Interviewer: A binder for this site has to satisfy acidic side chains that sit among greasy ones, with a few basic residues close by. Too much grease leaves the acids without partners, and too much charge wastes the greasy surface. The target is CzrA, a helix-turn-helix transcriptional repressor from Alphaproteobacteria, and the binder is a nanobody. Here are the two chains we begin with.

Target, CzrA: MATEHQLELAAAMFKALADPLRLRTLVLLAEKERGVSELAEIEAEKIGTVSARLKVLLTARLVKRRREGQNAIYSIADHHVLALVENAIDHACHH

Starting nanobody: QVQLQESGGGLVQAGGSLRLSCAASGRTSSNFTMGWFRQAPGKEREFVAAIMLLTGSTYDADSVKGRFAISRDNAKNTVYLQMNSLKPEDTAVYYCAASKSLNIDRFREDADYWGQGTQVTVSS

Predicted structure:
Amino acid sequence: MATEHQLELAAAMFKALADPLRLRTLVLLAEKERGVSELAEIEAEKIGTVSARLKVLLTARLVKRRREGQNAIYSIADHHVLALVENAIDHACHH
Amino acid sequence: QVQLQESGGGLVQAGGSLRLSCAASGRTSSNFTMGWFRQAPGKEREFVAAIMLLTGSTYDADSVKGRFAISRDNAKNTVYLQMNSLKPEDTAVYYCAASKSLNIDRFREDADYWGQGTQVTVSS
Repeated sequence: MATEHQLELAAAMFKALADPLRLRTLVLLAEKERGVSELAEIEAEKIGTVSARLKVLLTARLVKRRREGQNAIYSIADHHVLALVENAIDHACHH
Repeated sequence: QVQLQESGGGLVQAGGSLRLSCAASGRTSSNFTMGWFRQAPGKEREFVAAIMLLTGSTYDADSVKGRFAISRDNAKNTVYLQMNSLKPEDTAVYYCAASKSLNIDRFREDADYWGQGTQVTVSS
């Protein structure tokens, strides 16, 4: 089917988002780009734990990575992913 | 819709301080970014400071870093801009702004809701 591949890609994105800790990391990257050490400090977790979480998000194409010297800098992948995260948080918030 | 009302502007001597307030009403949410922009006559509007209500993260323009501090009172749906060590260059109309965007760069470019503005004049 012409849309089956697109549905599989979308489902994989939602599966990657179905974890509060991955979603929290993604929210921090929605705010601005950050390195692994900064994320580990903010989230009060080991660098290895945060790195593993980022790999899942990267594979799901929810974040992107660039080099800055010897450091990897992560950011939200694009404005579509940003809108997805913003809408999900907006829907979940009560007011 | 969200309505924003600024207060606290006025005339102050160089080196002095002012505190701006922005009260939000209407369909507000804890996931808003709120902040301040300013525009001097004949200049483009520029970002001053923002606070991400969801996380409490704050962001300041380099030109005001160390002198201005943004804060919030979620119980009153109000954000504040404490402006210290004011300079004549800080003279501008200050606008409160709000957005559902979680991204600081998007907020810096534009926001969804705007107040009417309050004049701040710093005399030498």

Which residues set the problem?

Designer: On the target, the acids are E31, E86 and D90. The greasy residues around them include V27, L28, L82 and I89, while K32 and R34 supply positive charge. The nanobody meets this surface with all three of its binding loops, CDR1, CDR2 and CDR3. Both the structures and the outcomes we discuss come from computation, and no assay stands behind them.

Interviewer: Start in CDR1 with S30→V, which trades a small polar side chain for a greasy one.

Designer: Computed binding stays level, so the running best remains the starting design. S30 makes only slight contact with the target's C93 and H95, while V30 packs against C93. Nearby, the binder's S29 picks up a hydrogen bond to D90 and K100 stops packing on that same acid. With so little contact at the start, there is probably not much for this mutation to win or lose.

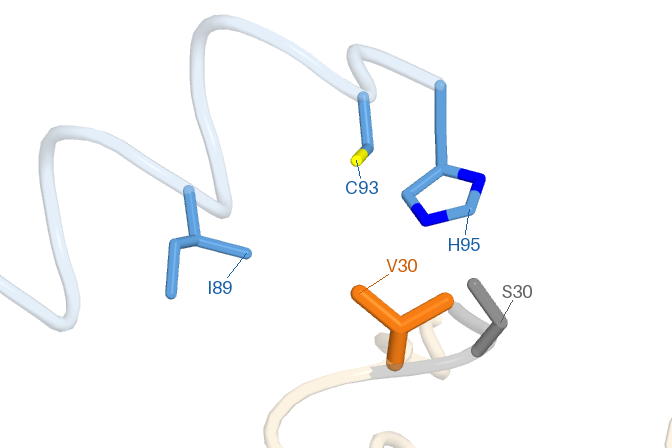
Close-up of S30→V, with the old side chain in gray, the new one in orange and the target's I89, C93 and H95 in blue. Each close-up shows one of several predicted models, with close polar atoms joined by dashes; some don't hold up in repeat predictions, and the text doesn't count them.

Interviewer: Next is S101→G in CDR3, which removes the side chain altogether.

Designer: The mutation is predicted to be tolerated, with no real change, and the running best stands. S101 hydrogen-bonds to the target's E86, and G101 hardly reaches it. The binder's Y59 gains some packing on K32. The lost hydrogen bond seems to be worth little by itself, perhaps because it lies where water can compete.

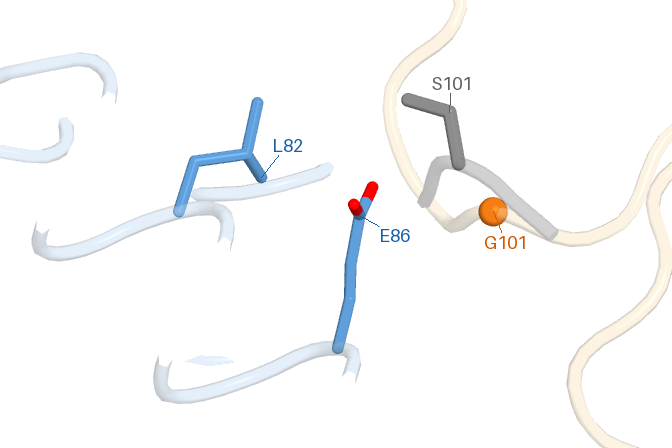
Close-up of S101→G, with the target's L82 and E86.

Interviewer: In CDR2, M52→E puts an acid where there was a long, uncharged side chain.

Designer: This one is predicted to be severely damaging, and it is not kept. M52 packs on the target's E31. For the mutant, the model settles on no trustworthy pose, so there are no new contacts to read. A plausible reason is that a charged side chain fits poorly where an uncharged one had been packing.

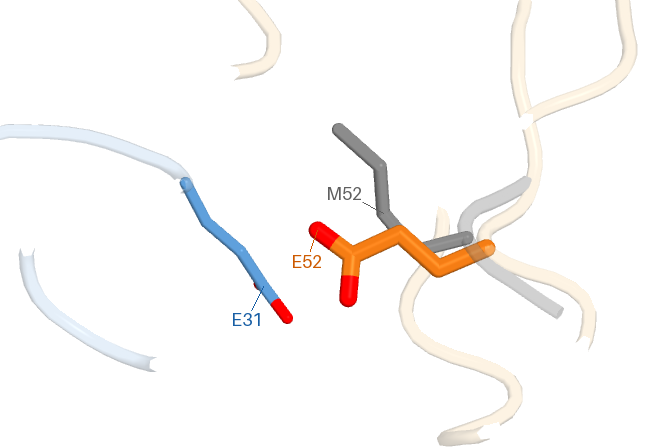
Close-up of M52→E, laid onto the earlier design's pose, with the target's E31.

Interviewer: Back to CDR3 for N103→H, one polar side chain for another, larger one.

Designer: The mutant matches the running best in silico without passing it, so nothing is carried forward. The side chain of N103 hydrogen-bonds to the backbone of the target's A30 and packs on L82. H103 keeps only the packing. Elsewhere, the binder's T55 begins to pack on L28 while R106 leaves L82. Histidine is still polar, which may be why the swap costs nothing overall.

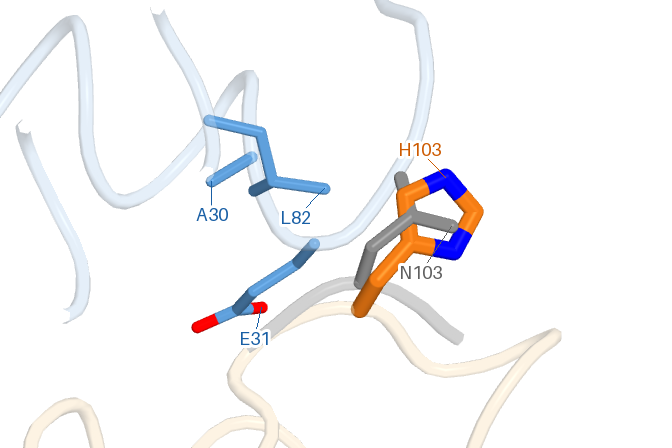
Close-up of N103→H, with the target's A30, E31 and L82.

Interviewer: In CDR1, S29→N exchanges a hydroxyl for a longer amide.

Designer: Computed binding goes up, and the mutant becomes the running best. S29 packs on the target's H95, whereas N29 hydrogen-bonds to H94. Around it, S30 gains a hydrogen bond to D90 and F32 packs on E86 and I89. The binder's K100 loses its salt bridge with D90, yet the prediction still improves. Asparagine reaches further than serine, which may help it find a partner here.

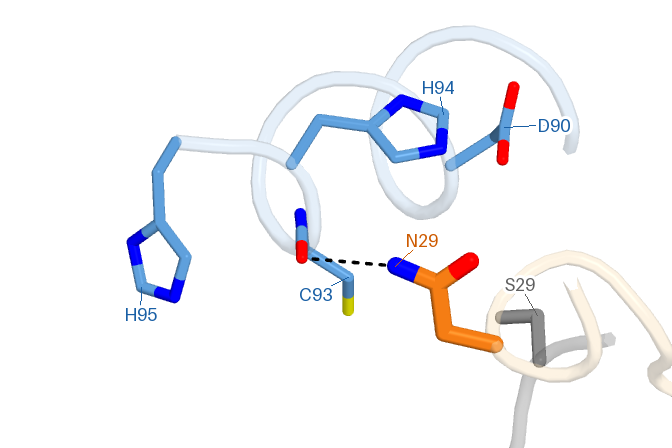
Close-up of S29→N, with the target's D90, C93, H94 and H95.

Interviewer: With N29 in place, S57→T in CDR2 adds one methyl group and keeps the hydroxyl.

Designer: It outperforms the running best in silico and replaces it. Both S57 and T57 hydrogen-bond to the target's E31, so the listed contacts don't explain the gain. The added methyl may simply fill a little more space beside that bond.

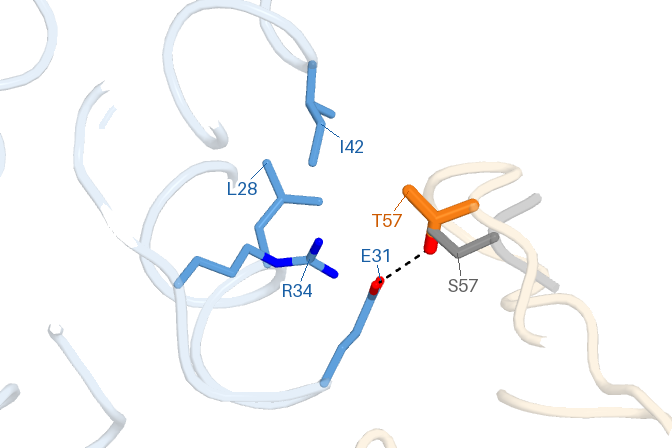
Close-up of S57→T, with the target's L28, E31, R34 and I42.

Interviewer: Now Y59→L, also in CDR2, which gives up an aromatic ring and its hydroxyl for a smaller greasy group.

Designer: The mutation is predicted to destabilize the complex by a wide margin, so it is dropped. Y59 hydrogen-bonds to the target's E31 and R34 and packs on K32. L59 holds no steady contact with the target. In CDR3, N103 loses its hydrogen bond to A30's backbone and R106 no longer packs on L82. Leucine cannot hydrogen-bond through its side chain, which likely matters beside so many charged residues.

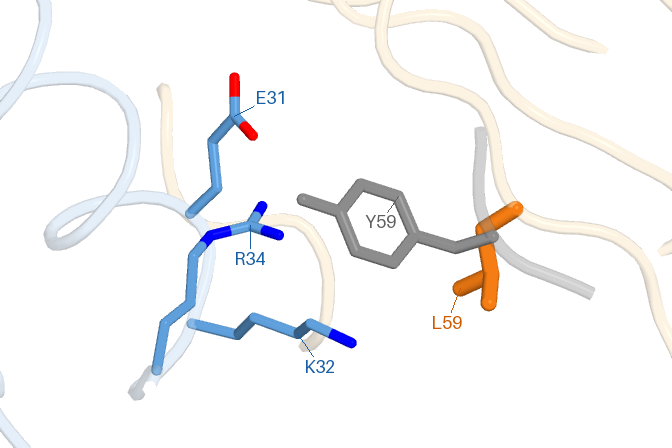
Close-up of Y59→L, with the target's E31, K32 and R34.

Interviewer: In CDR3, R106→Y replaces a positive charge with an aromatic ring.

Designer: No change to speak of, and the running best stays. R106 packs on the target's L82, and Y106 does the same. A greasy neighbor like leucine makes no demand for charge, so either side chain can plausibly serve.

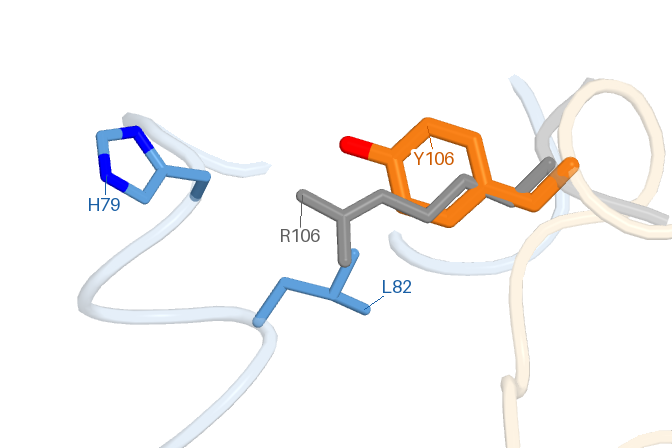
Close-up of R106→Y, with the target's H79 and L82.

Interviewer: Position 103 again, this time N103→L, polar to greasy.

Designer: A predicted loss, and the mutant is set aside. N103's side chain gives up its hydrogen bond to the backbone of the target's A30, and L103 packs on L82 instead. There are gains nearby: N29 bonds to C93's backbone, L54 packs on V27 and L102 packs on L82. F32 leaves D90 and R106 leaves L82. H103 also lacked the A30 bond and cost nothing, so that bond alone can't be the explanation. What may count is having a polar side chain here.

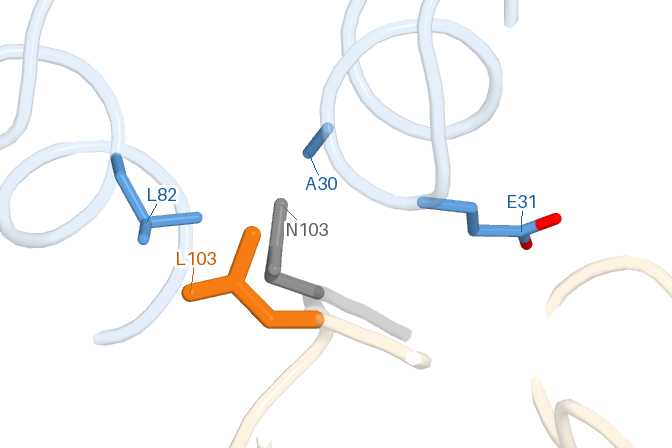
Close-up of N103→L, with the target's A30, E31 and L82.

Interviewer: Then M52→K in CDR2, a positive charge facing a target acid.

Designer: Computed binding goes down sharply, and M52 stays. M52 packs on the target's E31, so a lysine might look like a natural partner. Yet the model again finds no pose it can trust, and the mutant's contacts can't be read. As E52 fared just as badly, the trouble may be charge of either sign at this position.

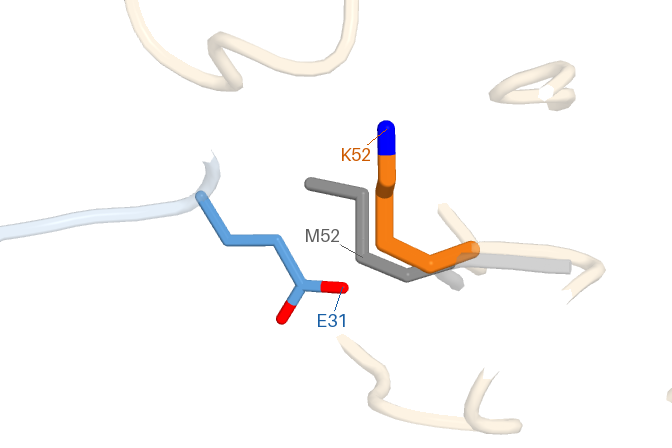
Close-up of M52→K, with the target's E31.

Interviewer: And Y59→G, which takes the whole side chain away?

Designer: It underperforms in silico, clearly but less severely than L59, and is not adopted. The hydrogen bonds to the target's E31 and R34 disappear, along with the packing on K32. T57 gains packing on I42, which does not make up for it. Both replacements leave the tyrosine's polar partners unanswered, the likeliest common cause.

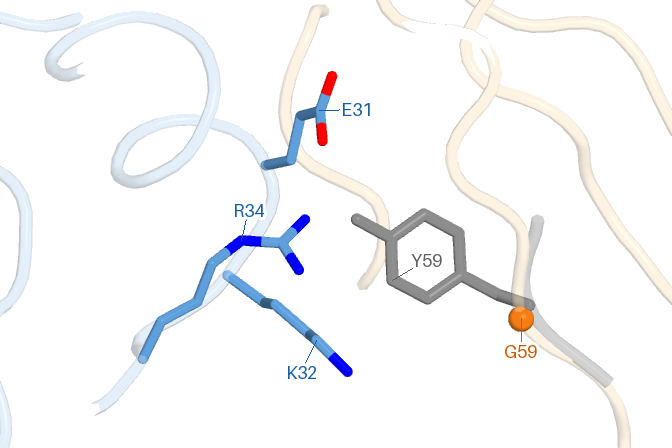
Close-up of Y59→G, with the target's E31, K32 and R34.

Interviewer: R106→K in CDR3 keeps the positive charge on a different side chain.

Designer: Predicted to be tolerated, with the running best unchanged. R106 packs on the target's L82, and K106 only grazes it. Since Y106 was also neutral, this position seems to contribute little through the exact side chain it carries.

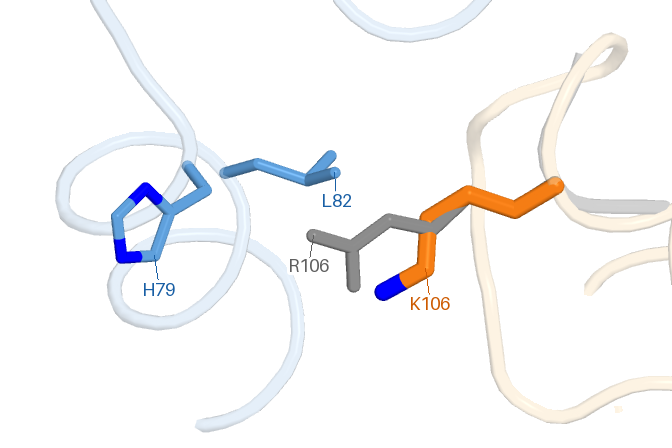
Close-up of R106→K, with the target's H79 and L82.

Interviewer: T57→Q revisits the threonine now in CDR2, with a longer amide.

Designer: The two come out level, so T57 stays. T57 hydrogen-bonds to the target's E31, while Q57 packs on I42 instead. One contact seems to be traded for another of similar value.

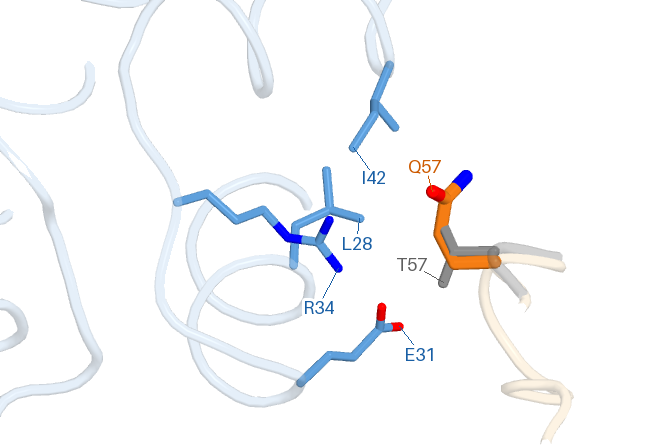
Close-up of T57→Q, with the target's L28, E31, R34 and I42.

Interviewer: S101→L in CDR3 goes from small and polar to bulky and greasy.

Designer: The mutation is predicted to be damaging, and S101 is retained. Its hydrogen bond to the target's E86 is lost, and L101 scarcely meets that residue. CDR1 also shifts: N31 takes up a hydrogen bond to D90, and N31 and N29 pack on C93, while S30 loses its bond to D90 and F32 leaves E86 and I89. G101 lost the E86 bond at no cost, so leucine's bulk is the more likely culprit.

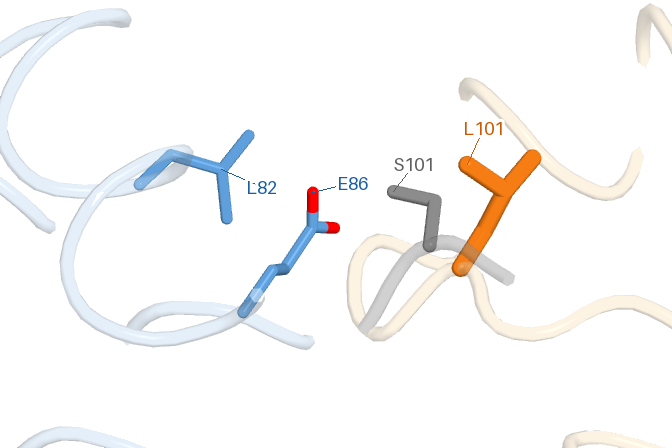
Close-up of S101→L, with the target's L82 and E86.

Interviewer: At position 52 in CDR2, M52→A is a cut to a single methyl group.

Designer: This is a predicted gain, and A52 enters the running best. Both M52 and A52 pack on the target's E31. The only listed loss is F32's packing on D90. A small, uncharged side chain appears to suit this spot, in keeping with the poor showing of both charged ones.

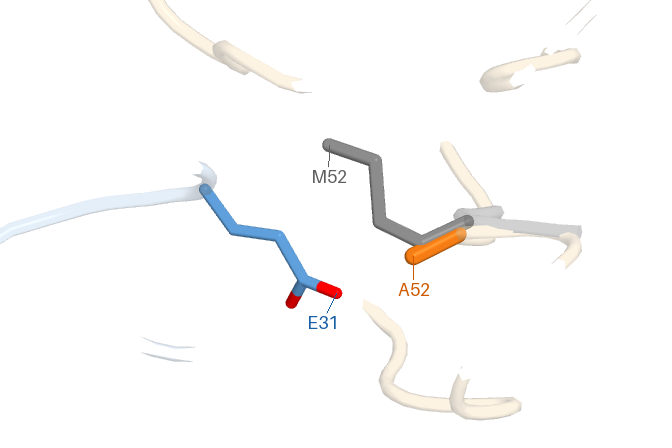
Close-up of M52→A, with the target's E31.

Interviewer: N29→G in CDR1 strips away the asparagine's side chain.

Designer: Computed binding falls, so N29 remains. In the running best, N29 only brushes the target's C93 and H94, and G29 has no steady contact. The larger change is next door: N31 bonds to D90 and to E86's backbone and packs on E86, while S30 loses D90 and F32 loses E86 and I89. Glycine's flexibility may let the loop settle differently.

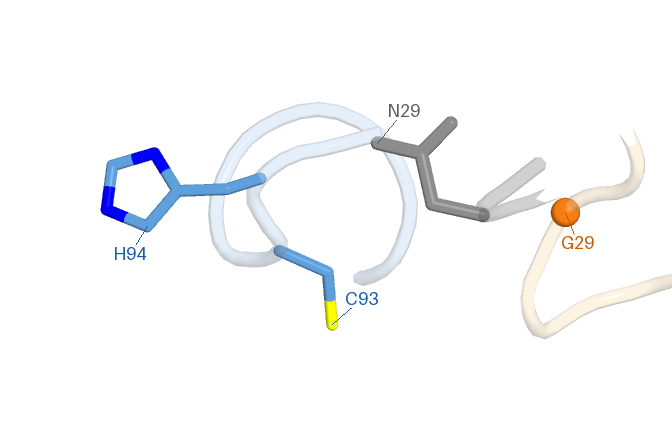
Close-up of N29→G, with the target's C93 and H94.

Interviewer: L54→I in CDR2 keeps the size and greasiness and changes only the shape.

Designer: Neutral in the prediction, and L54 is kept. Both side chains pack on the target's I89, and R106 gains a hydrogen bond to H79. Two greasy side chains of equal size plausibly do the same job against isoleucine.

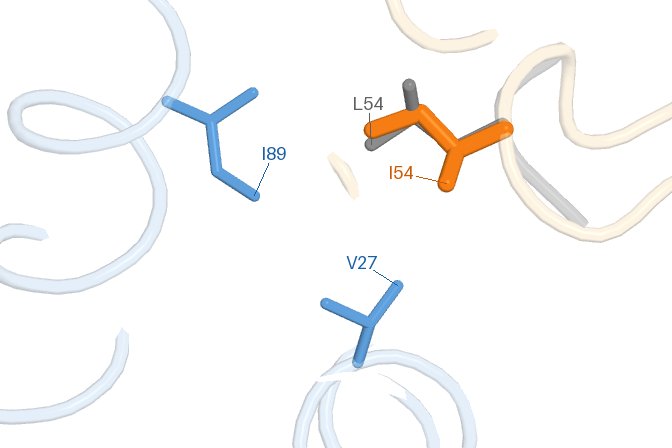
Close-up of L54→I, with the target's V27 and I89.

Interviewer: L102→V in CDR3 is a slightly shorter greasy side chain.

Designer: It is predicted to destabilize the complex, and L102 stays. L102 packs on the target's V27, A30 and E86, and its backbone hydrogen-bonds to E86. V102 keeps the backbone bond but packs on A30 and E31 instead. In CDR1, N29 and N31 gain hydrogen bonds to D90 and E86's backbone, and N31 packs on E86. S30 loses D90, and F32 loses E86 and I89. Valine may be too short to fill the same space.

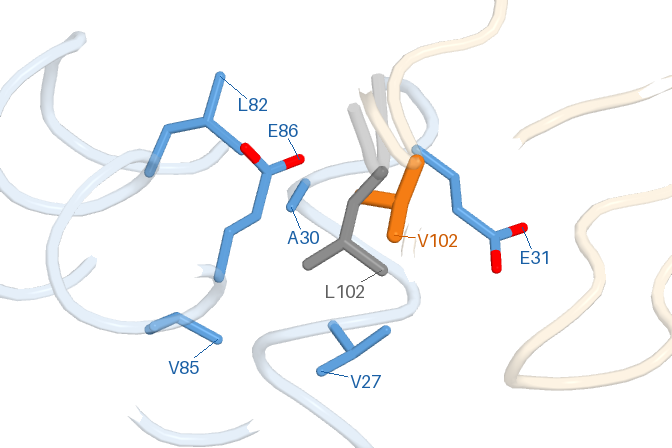
Close-up of L102→V, with the target's V27, A30, E31, L82, V85 and E86.

Interviewer: And L102→M, longer and more flexible?

Designer: Also a predicted loss, and not carried forward. M102 keeps every contact L102 makes with the target and adds packing on E31, so its own contacts don't explain the result. CDR1 rearranges just as it does with V102. Leucine's particular shape may matter here, though that is a tentative reading.

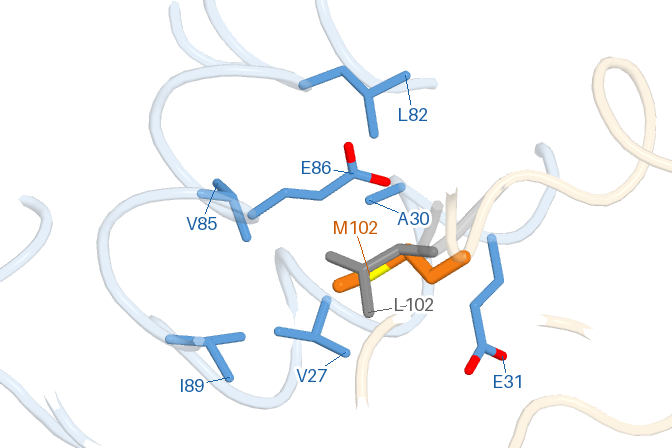
Close-up of L102→M, with the target's V27, A30, E31, L82, V85, E86 and I89.

Interviewer: Where does that leave the overall best?

Designer: It is the starting nanobody with three mutations, S29→N, S57→T and M52→A, and its computed binding is far better than the start's.

Overall best nanobody: QVQLQESGGGLVQAGGSLRLSCAASGRTNSNFTMGWFRQAPGKEREFVAAIALLTGTTYDADSVKGRFAISRDNAKNTVYLQMNSLKPEDTAVYYCAASKSLNIDRFREDADYWGQGTQVTVSS

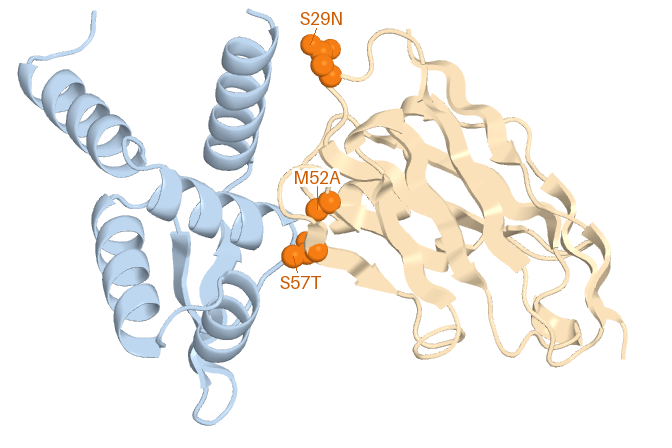
The whole final complex, with the target in pale blue, the binder in pale orange and the side chains that differ from the start as orange spheres.

Interviewer: So what does this target want from a binder?

Designer: The predictions favor a polar aromatic at 59: tyrosine answers E31 and R34 and packs on K32, and both replacements hurt. Position 52, against E31, favors a small, uncharged side chain, and charge of either sign is the thing to avoid. At 102, leucine beats both valine and methionine. Position 103 wants to stay polar, as asparagine or histidine, and 101 wants to stay small, as serine or glycine. Leucine is a poor choice at both.

At 57, threonine improves on serine, and glutamine equals it. At 29, asparagine is favored over serine and glycine, perhaps through its effect on the loop more than its own slight contact. Positions 30, 54 and 106 tolerated what was tried, though V30 was tested only in the starting design.

Two cautions remain. Several losing mutants share a shifted CDR1, in which S30 leaves D90 and F32 leaves E86 and I89. That arrangement looks worth protecting, but the shift may accompany the losses without causing them. And an acid on the target does not automatically call for a positive charge: K52 fared badly opposite E31, and the design improved even as K100 lost its salt bridge to D90.